Shaping an antibody against a Nocardia enzyme

The binder covers a surface of mixed helix, strand and loop on a putative gamma-glutamylcyclotransferase from Nocardia, whose sequence here may be a single domain. The binder is an antibody Fv. All structures and outcomes below are computational predictions, untested by experiment.

Target: MFAYGTLQFGPVLEVLLGRTPEMDVAVARGWRVAALPQRLYPGLVAEPGRMAGGLVLRGLTAADWRIIEAFEDPEYDLRPIELIGYEQPVRTFVWSSAVTGNDWLPEVFVSHHLDRYVERTAQWRQERA

Starting design: VH: QVQLQESGAELVRPGASVKLSCKASGYSIYFAPINWVKQRPGQGLEWIGNILLRAWLNNYNQKFKDKATLTVDKSSNTAYIQLSSPTSEDSAVYYCTRGRAYFDYWGQGTTLTVSA VL: DIQLTQSPALMSASPGEKVTMTCSASSSVRYVYWYQQKPRSSPKPWIYLTSNLASGVPARFSGSGSGTSYSLTISSMEAEDAATYYCQQKRGSSWTFGGGTKLELK

This is the structural model for those sequences.
């Protein structure tokens, strides 16, 4: 799975999945990581000439996928996209609704939101244990 | 302006552990991967490994897995490579460099000499 | 792992000559990257995504190729182009470099 947003952070993965999976550094050509209206997490939208940096999460079990799909906003569309250095398309959560004109900035997320996001993710996960 | 400033040249005896540094400025090493590359005198380039702190990620070239240990210090914005049990085969220039698919910014290189 | 073989290992060219060097991959890759290195200097990004010039690279340089065969071309050699050129690829968590082509001014 290609993770370009909040699933790139070790603390988030740890509370959501109980571990950090095997990961590769990756880039998607022709995509933008957009800030979303009224959400802390971003959306991936097609945009020629842009690059979206992220990670490929490997070795996800069927249980991991069920947790991730239940956790992710229903407005995401799970579909394969092409990544630099990968022969086969890799699944990712593409945003299907409106975006803002702003890029999502991981620096802003970390400085203002990450700790609370990790706490809320852990609570959500606990409610489904 | 993105810059990677590496530590000065090192001369060590075989077996004496050595730790090289790469101080970044103009961006935070927490958010971007740092790679290390080895170049022996008159030879080509070899990728050693990378580290991405925000993801708790360290990847190593299998050739270097028992030789190199990559770490970062977020507070000083500095990356490190530690070489265990150095031999003359470890005498080289060591570069730190940034990038995901290709390497866009490079340090000036640190020359390590392992003397007999 | 992907092995990159650069040819020739050493070449020379006079000012104004067209220069072409190759990078061959042991199996198909999607993109190749090129670096220029001068003596006692770190490598500089030169060409990315096979054909895009990095910032500050003269327009006389071009890159092309697909599959297992890639090339770097200088349309008209200049003295400042004398350097060693390395190709590079990424597949998953595997970054590999070619052995380099040393280009000398004749």
């Amino acid at each position: 799975m290609f993770a370009y947003g909040t699933l790139q952070f070790g603390p988030v993965l740890e509370v959501l999945l109980g571990r950090t999976p095997e990961m590769d550094v990756a880039v998607a050509r022709g995509w933008r990581v957009a800030a979303l209206p009224q959400r802390l997490y971003p959306g991936l939208v097609a945009e020629p000439g842009r690059m979206a940096g992220g990670l490929v999460l490997r070795g996800l079990t069927a249980a991991d996928w069920r947790i991730i799909e239940a956790f992710e906003d229903p407005e995401y569309d799970l579909r394969p996209i092409e990544l630099i250095g990968y022969e086969q398309p890799v699944r990712t959560f593409v945003w299907s609704s409106a975006v803002t004109g702003n890029d999502w900035l991981p620096e802003v997320f970390v400085s203002h939101h990450l700790d609370r996001y990790v706490e809320r993710t852990a609570q959500w996960r606990q409610e489904r244990a | 302006q993105v810059q990677l400033q590496e530590s000065g040249a090192e001369l060590v005896r075989p077996g004496a552990s050595v730790k090289l540094s790469c101080k970044a400025s103009g961006y935070s090493i927490y958010f971007a991967p740092i790679n290390w590359v080895k170049q022996r005198p008159g030879q080509g380039l070899e990728w050693i490994g990378n580290i991405l702190l925000r993801a708790w990620l360290n990847n190593y070239n299998q050739k270097f897995k028992d030789k190199a240990t990559l770490t970062v210090d977020k507070s000083s914005n500095t990356a490190y490579i530690q070489l265990s049990s150095p031999t003359s085969e470890d005498s080289a220039v060591y570069y730190c460099t940034r990038g995901r698919a290709y390497f866009d910014y490079w340090g000036q290189g640190t020359t390590l000499t392992v003397s007999a | 792992d992907i092995q990159l073989t650069q040819s020739p290992a050493l070449m020379s060219a006079s000012p104004g000559e067209k220069v072409t060097m190759t990078c061959s991959a042991s199996s198909s890759v999607r993109y190749v990257y090129w670096y220029q290195q001068k003596p006692r200097s770190s490598p500089k990004p030169w060409i990315y995504l096979t054909s895009n010039l990095a910032s500050g690279v003269p327009a006389r340089f071009s890159g092309s190729g697909s599959g297992t065969s890639y090339s770097l071309t200088i349309s008209s050699m200049e003295a400042e182009d004398a350097a060693t050129y390395y190709c590079q690829q990424k597949r998953g968590s595997s970054w590999t470099f070619g052995g380099g082509t040393k280009l000398e001014l004749k």

Heavy-chain residues carry the prefix H:, light-chain residues L:, and target residues none, with sequential numbering along each chain. The covered surface runs from Gln8 to Glu14, along the strand from Met23 to Arg29, and over Met51, the loop from Glu82 to Glu87 and the helix around Val110. Each candidate is compared with the template, the best design so far.

Do H:p.Ala101Leu and L:p.Gly92Tyr together make a better or a worse binder? A better one, by prediction. In CDR-H3, H:Ala101 only grazes Ile84, whereas leucine reaches both Val27 and Ile84. In CDR-L3, tyrosine rests against Tyr86, though this model lacks the backbone hydrogen bond that glycine makes with Gly85. L:Leu49 also loses touch with Arg29. Added nonpolar contact plausibly helps, but neither substitution can be credited alone. Both enter the template.

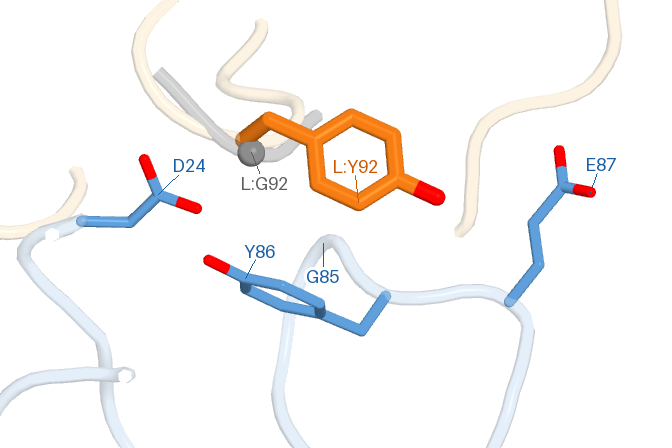
L:p.Gly92Tyr near Gly85, Tyr86 and Glu87, with the old side chain gray, the new one orange and target residues blue. These views use one predicted model apiece and draw its polar contacts as dashes; the text follows the consensus of the predictions, so the two can differ.

Is H:p.Arg100Met likely to hurt the interaction? No, it is predicted to help greatly. This CDR-H3 arginine lies against Val25, Val27 and Gly53 with no salt bridge. Methionine keeps those contacts and adds Gly54, while L:Lys90 settles against Val25. A flexible, uncharged chain probably suits this nonpolar patch because no charge has to be drawn out of water. The template takes the methionine.

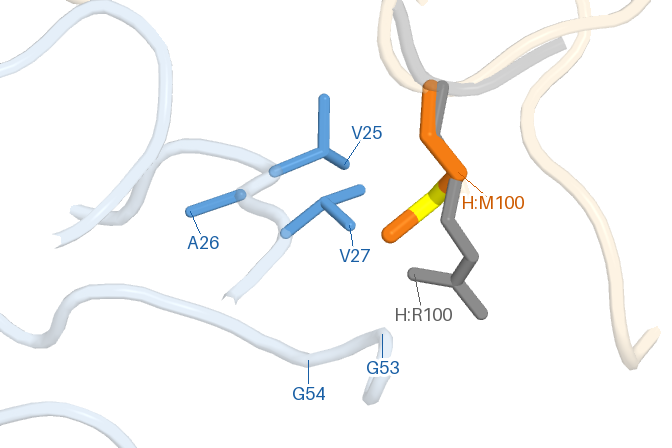
H:p.Arg100Met beside Val25, Val27, Gly53 and Gly54.

Does L:p.Leu49Thr cost anything in binding? Yes, a large loss is predicted. The CDR-L2 leucine leans on Met51, while threonine makes no lasting contact with the target. It is presumably too short and polar to cover the methionine. Leucine stays.

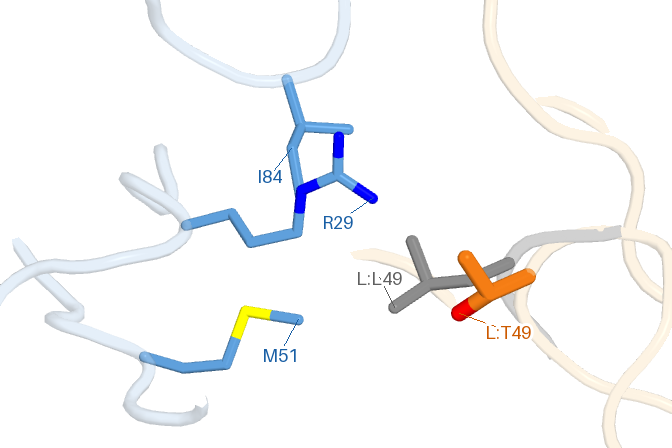
L:p.Leu49Thr with Arg29, Met51 and Ile84.

Might the H:p.Arg54Met variant bind more poorly? No; it is expected to bind better. In CDR-H2, methionine trades arginine's hydrogen bond to Gln8 for packing against that residue, and retains both the Phe9 contact and the backbone hydrogen bond with Gly10. H:Tyr30 lets go of Phe9, and L:Ser93 loses its hydrogen bond to Asp24. Nonpolar packing seems worth more here than a charged hydrogen-bond donor. This candidate becomes the template.

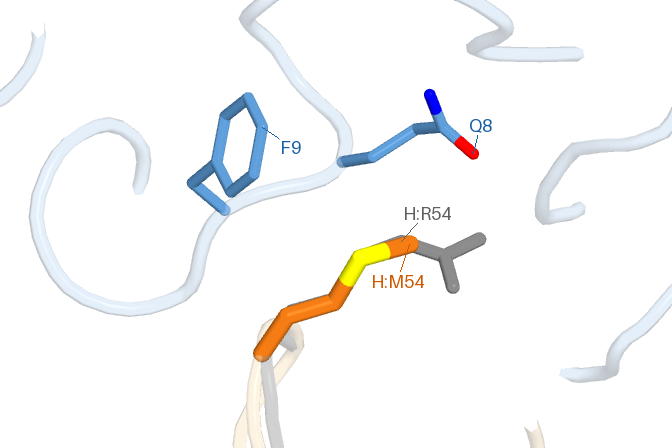
H:p.Arg54Met next to Gln8 and Phe9.

Would H:p.Leu101Gln give a better or a worse binder? A worse one, the prediction says. Glutamine touches Val27 and Ile84 just as leucine does, and contacts elsewhere are both gained and lost. The likely trouble is a polar amide set against two hydrocarbon side chains that offer it no hydrogen bonds. The template is unchanged.

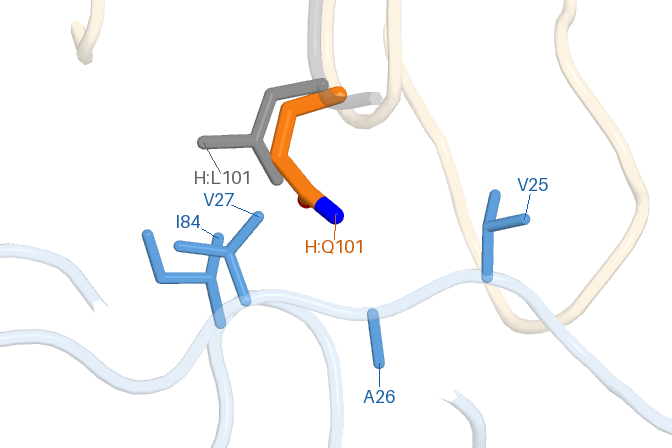
H:p.Leu101Gln by Val27 and Ile84.

Is H:p.Leu57Gln likely to harm the interaction? Yes, and the predicted harm is large. The CDR-H2 leucine lies across Met23 and Asp24. Glutamine keeps Met23 and hydrogen-bonds to the backbone of Pro21, but gives up Asp24, and H:Asn59 loses its bond to the Met23 backbone. Gains elsewhere, including H:Leu52 on Leu55, apparently cannot replace nonpolar cover over this strand. Leucine is retained.

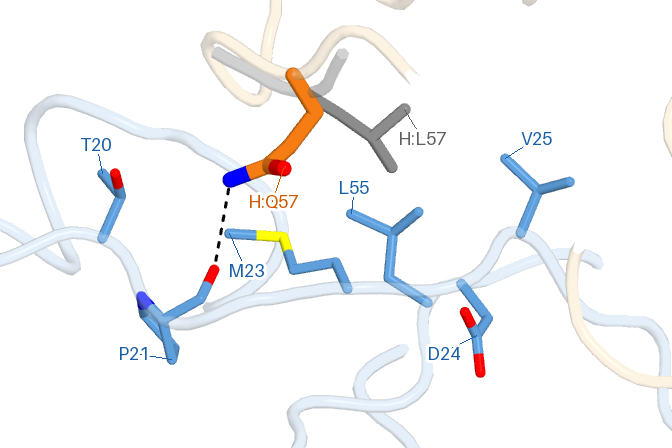
H:p.Leu57Gln among Pro21, Met23, Asp24 and Leu55.

Does H:p.Pro33Val cost any binding? No, predicted binding holds about level. In CDR-H1, proline and valine both touch Val25, although H:Leu57 slips off Asp24 in the variant. One compact nonpolar residue seems to serve as well as the other. With nothing gained, the template keeps proline.

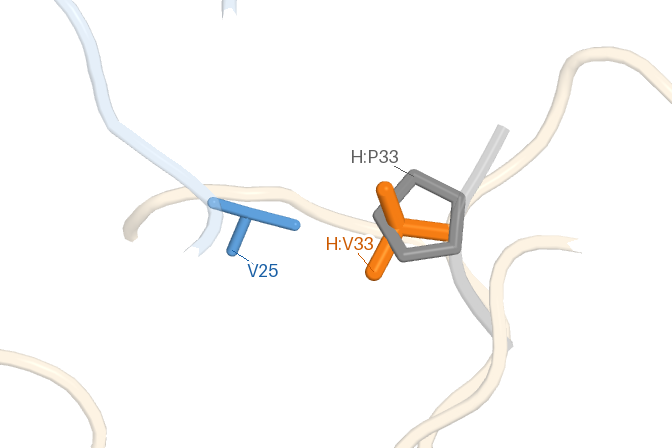
H:p.Pro33Val facing Val25.

Might H:p.Leu57Asn be expected to bind more poorly? Yes, poorer binding is expected, though the drop is smaller than with glutamine. Asparagine still touches Met23 but not Asp24, and again H:Leu52 reaches Leu55 while L:Ser93 swaps packing on Asp24 for a hydrogen bond. Both amides fall short, suggesting that this position favors a nonpolar side chain. The substitution is dropped.

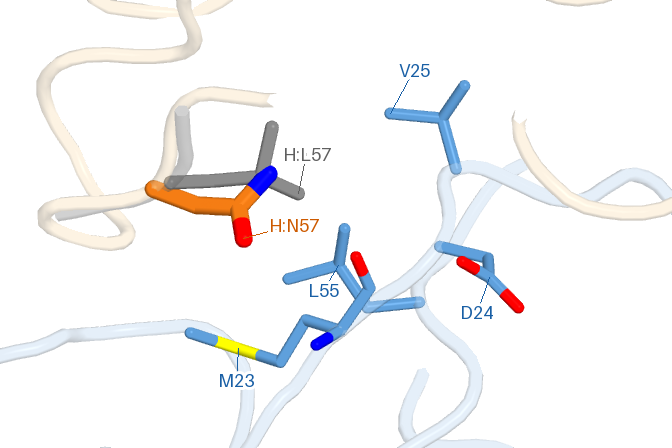
H:p.Leu57Asn near Met23, Asp24 and Leu55.

Does L:p.Tyr92Asp turn this into a better or a worse binder? Neither; the prediction is comparable. Aspartate gives up the contact with Tyr86 and forms a salt bridge with Arg58, while L:Lys90 leaves Val25's side. The backbone hydrogen bond with Gly85, present again in the current template, survives. The salt bridge may offset the lost packing, or this side chain may matter little. Tyrosine remains.

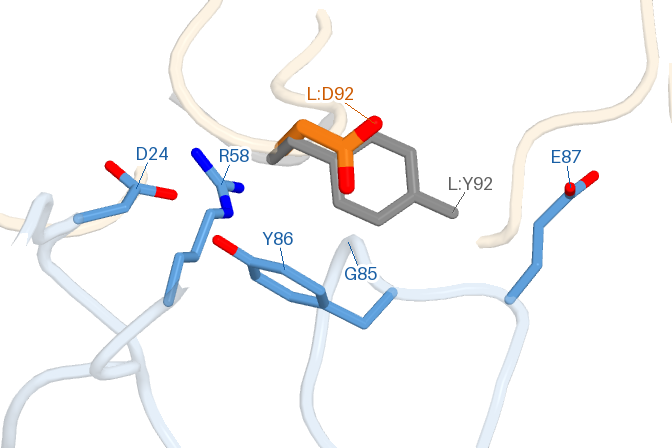
L:p.Tyr92Asp with Arg58, Gly85 and Tyr86.

Is L:p.Lys90Tyr likely to hurt the interaction? No, it is predicted to stay about the same. Like the CDR-L3 lysine, tyrosine rests on Val25 and hydrogen-bonds to its backbone, and it also reaches Gly85. Elsewhere, gains such as L:Leu49 on Ile84 come with losses such as H:Pro33 on Val25. A long side chain that can donate this bond appears sufficient, charged or not. The template keeps lysine.

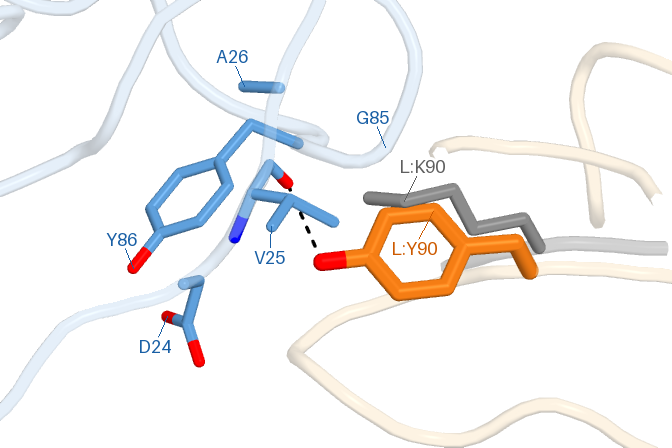
L:p.Lys90Tyr alongside Val25 and Gly85.

Does L:p.Leu49Lys carry a cost in binding? Yes, the predicted cost is large. Lysine loses the Met51 contact and finds no stable replacement, and the antibody adopts a different pose, which makes a local explanation uncertain. Together with threonine, it suggests that Met51 needs a nonpolar partner. Leucine stays in place.

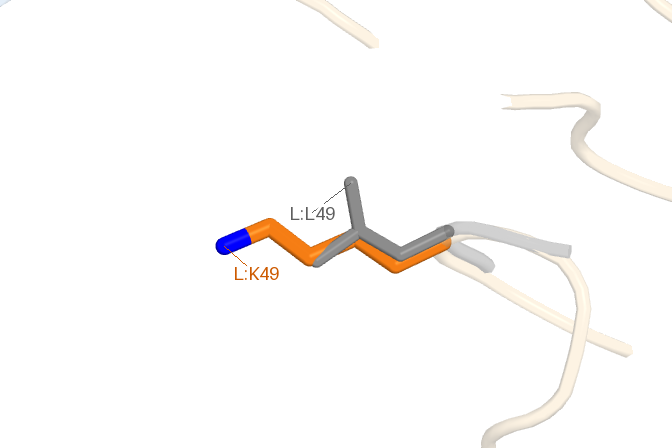
L:p.Leu49Lys, with the old binder laid onto the new pose and no target residue close enough to be drawn.

Might a variant with H:p.Phe31Ser and H:p.Leu57Phe bind more poorly? Yes, much poorer binding is expected. In CDR-H1, H:Phe31 spans Pro106, Glu107 and Val110, whereas serine merely brushes Glu107. The new H:Phe57 touches Glu22 and Met23 instead of Met23 and Asp24, and neighboring H:Trp56 loses Glu14 and Thr20. Uncovering the helix and crowding CDR-H2 are both plausible causes, and this pair cannot separate them. Neither is kept.

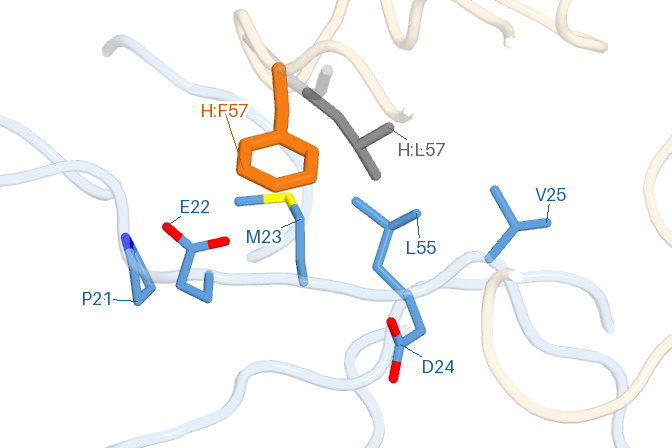
H:p.Leu57Phe near Glu22, Met23 and Asp24.

Do L:p.Tyr92Asn and L:p.Ser93Arg yield a better or a worse binder? Neither; predicted binding is similar. Asparagine preserves the backbone bond with Gly85 but loses Tyr86. Arginine keeps serine's contact with Asp24 and forms a salt bridge with Glu22, yet also presses against the like-charged Arg58. Attraction and repulsion may roughly cancel. The template stands.

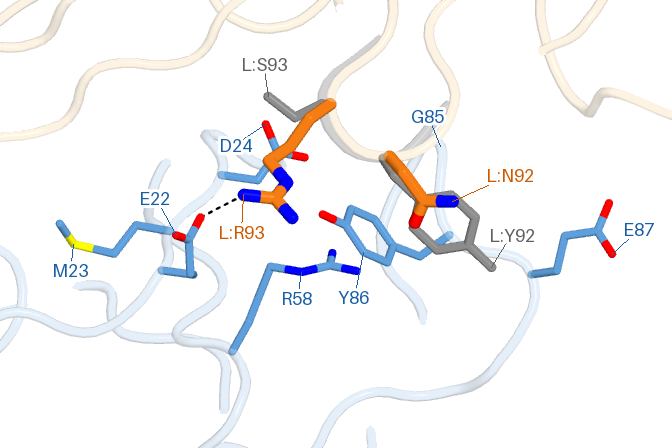
L:p.Tyr92Asn and L:p.Ser93Arg with Glu22, Asp24, Arg58, Gly85 and Tyr86.

Is H:p.Pro33Met likely to weaken the interaction? Yes, it is predicted to. Methionine touches Val25 as proline does, while H:Leu57 and L:Ser93 stop packing on Asp24 and the serine hydrogen-bonds to it instead. These shifts do not clearly explain the result. Since valine is tolerated, the longer chain may simply be too bulky. Proline stays.

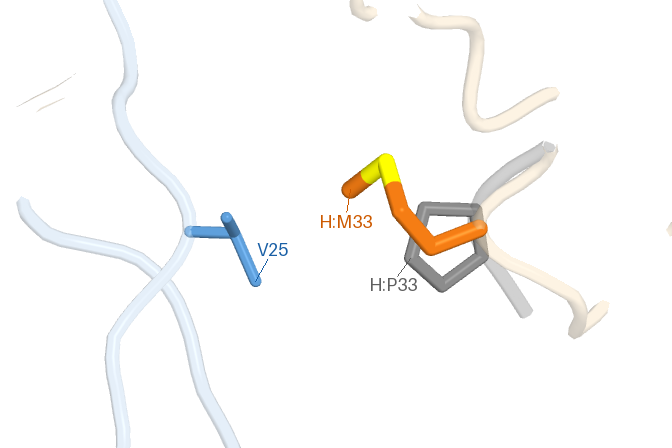
H:p.Pro33Met against Val25.

The best design overall carries H:p.Arg54Met, H:p.Arg100Met, H:p.Ala101Leu and L:p.Gly92Tyr. It is predicted to bind far better than the starting design, with a confidently modelled interface.

Final design: VH: QVQLQESGAELVRPGASVKLSCKASGYSIYFAPINWVKQRPGQGLEWIGNILLMAWLNNYNQKFKDKATLTVDKSSNTAYIQLSSPTSEDSAVYYCTRGMLYFDYWGQGTTLTVSA VL: DIQLTQSPALMSASPGEKVTMTCSASSSVRYVYWYQQKPRSSPKPWIYLTSNLASGVPARFSGSGSGTSYSLTISSMEAEDAATYYCQQKRYSSWTFGGGTKLELK

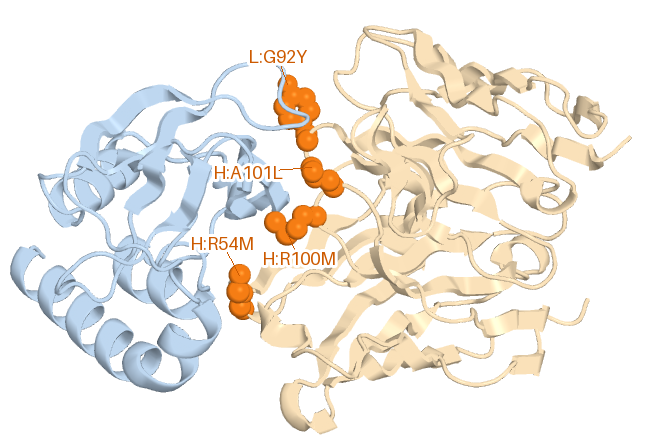
The final complex, with the target pale blue, the binder pale orange and the side chains that differ from the start as orange spheres.

For this target, the predictions favor nonpolar side chains of fitting size at the main contacts: H:Met100 over Val25, Val27, Gly53 and Gly54, H:Leu101 against Val27 and Ile84, H:Met54 beside Gln8 and Phe9, H:Leu57 across Met23 and Asp24, and L:Leu49 on Met51. H:33 does best with compact proline or valine. H:Phe31 and H:Trp56 make broad aromatic contacts that seem worth preserving, though neither is tested alone. CDR-L3 is more forgiving, accepting varied side chains while its hydrogen bonds to the backbones of Val25 and Gly85 persist, and its new salt bridges bring no net predicted gain. The predictions argue against arginine at H:54 and H:100, amides at H:57 and H:101, polar or charged residues at L:49, and a long side chain at H:33.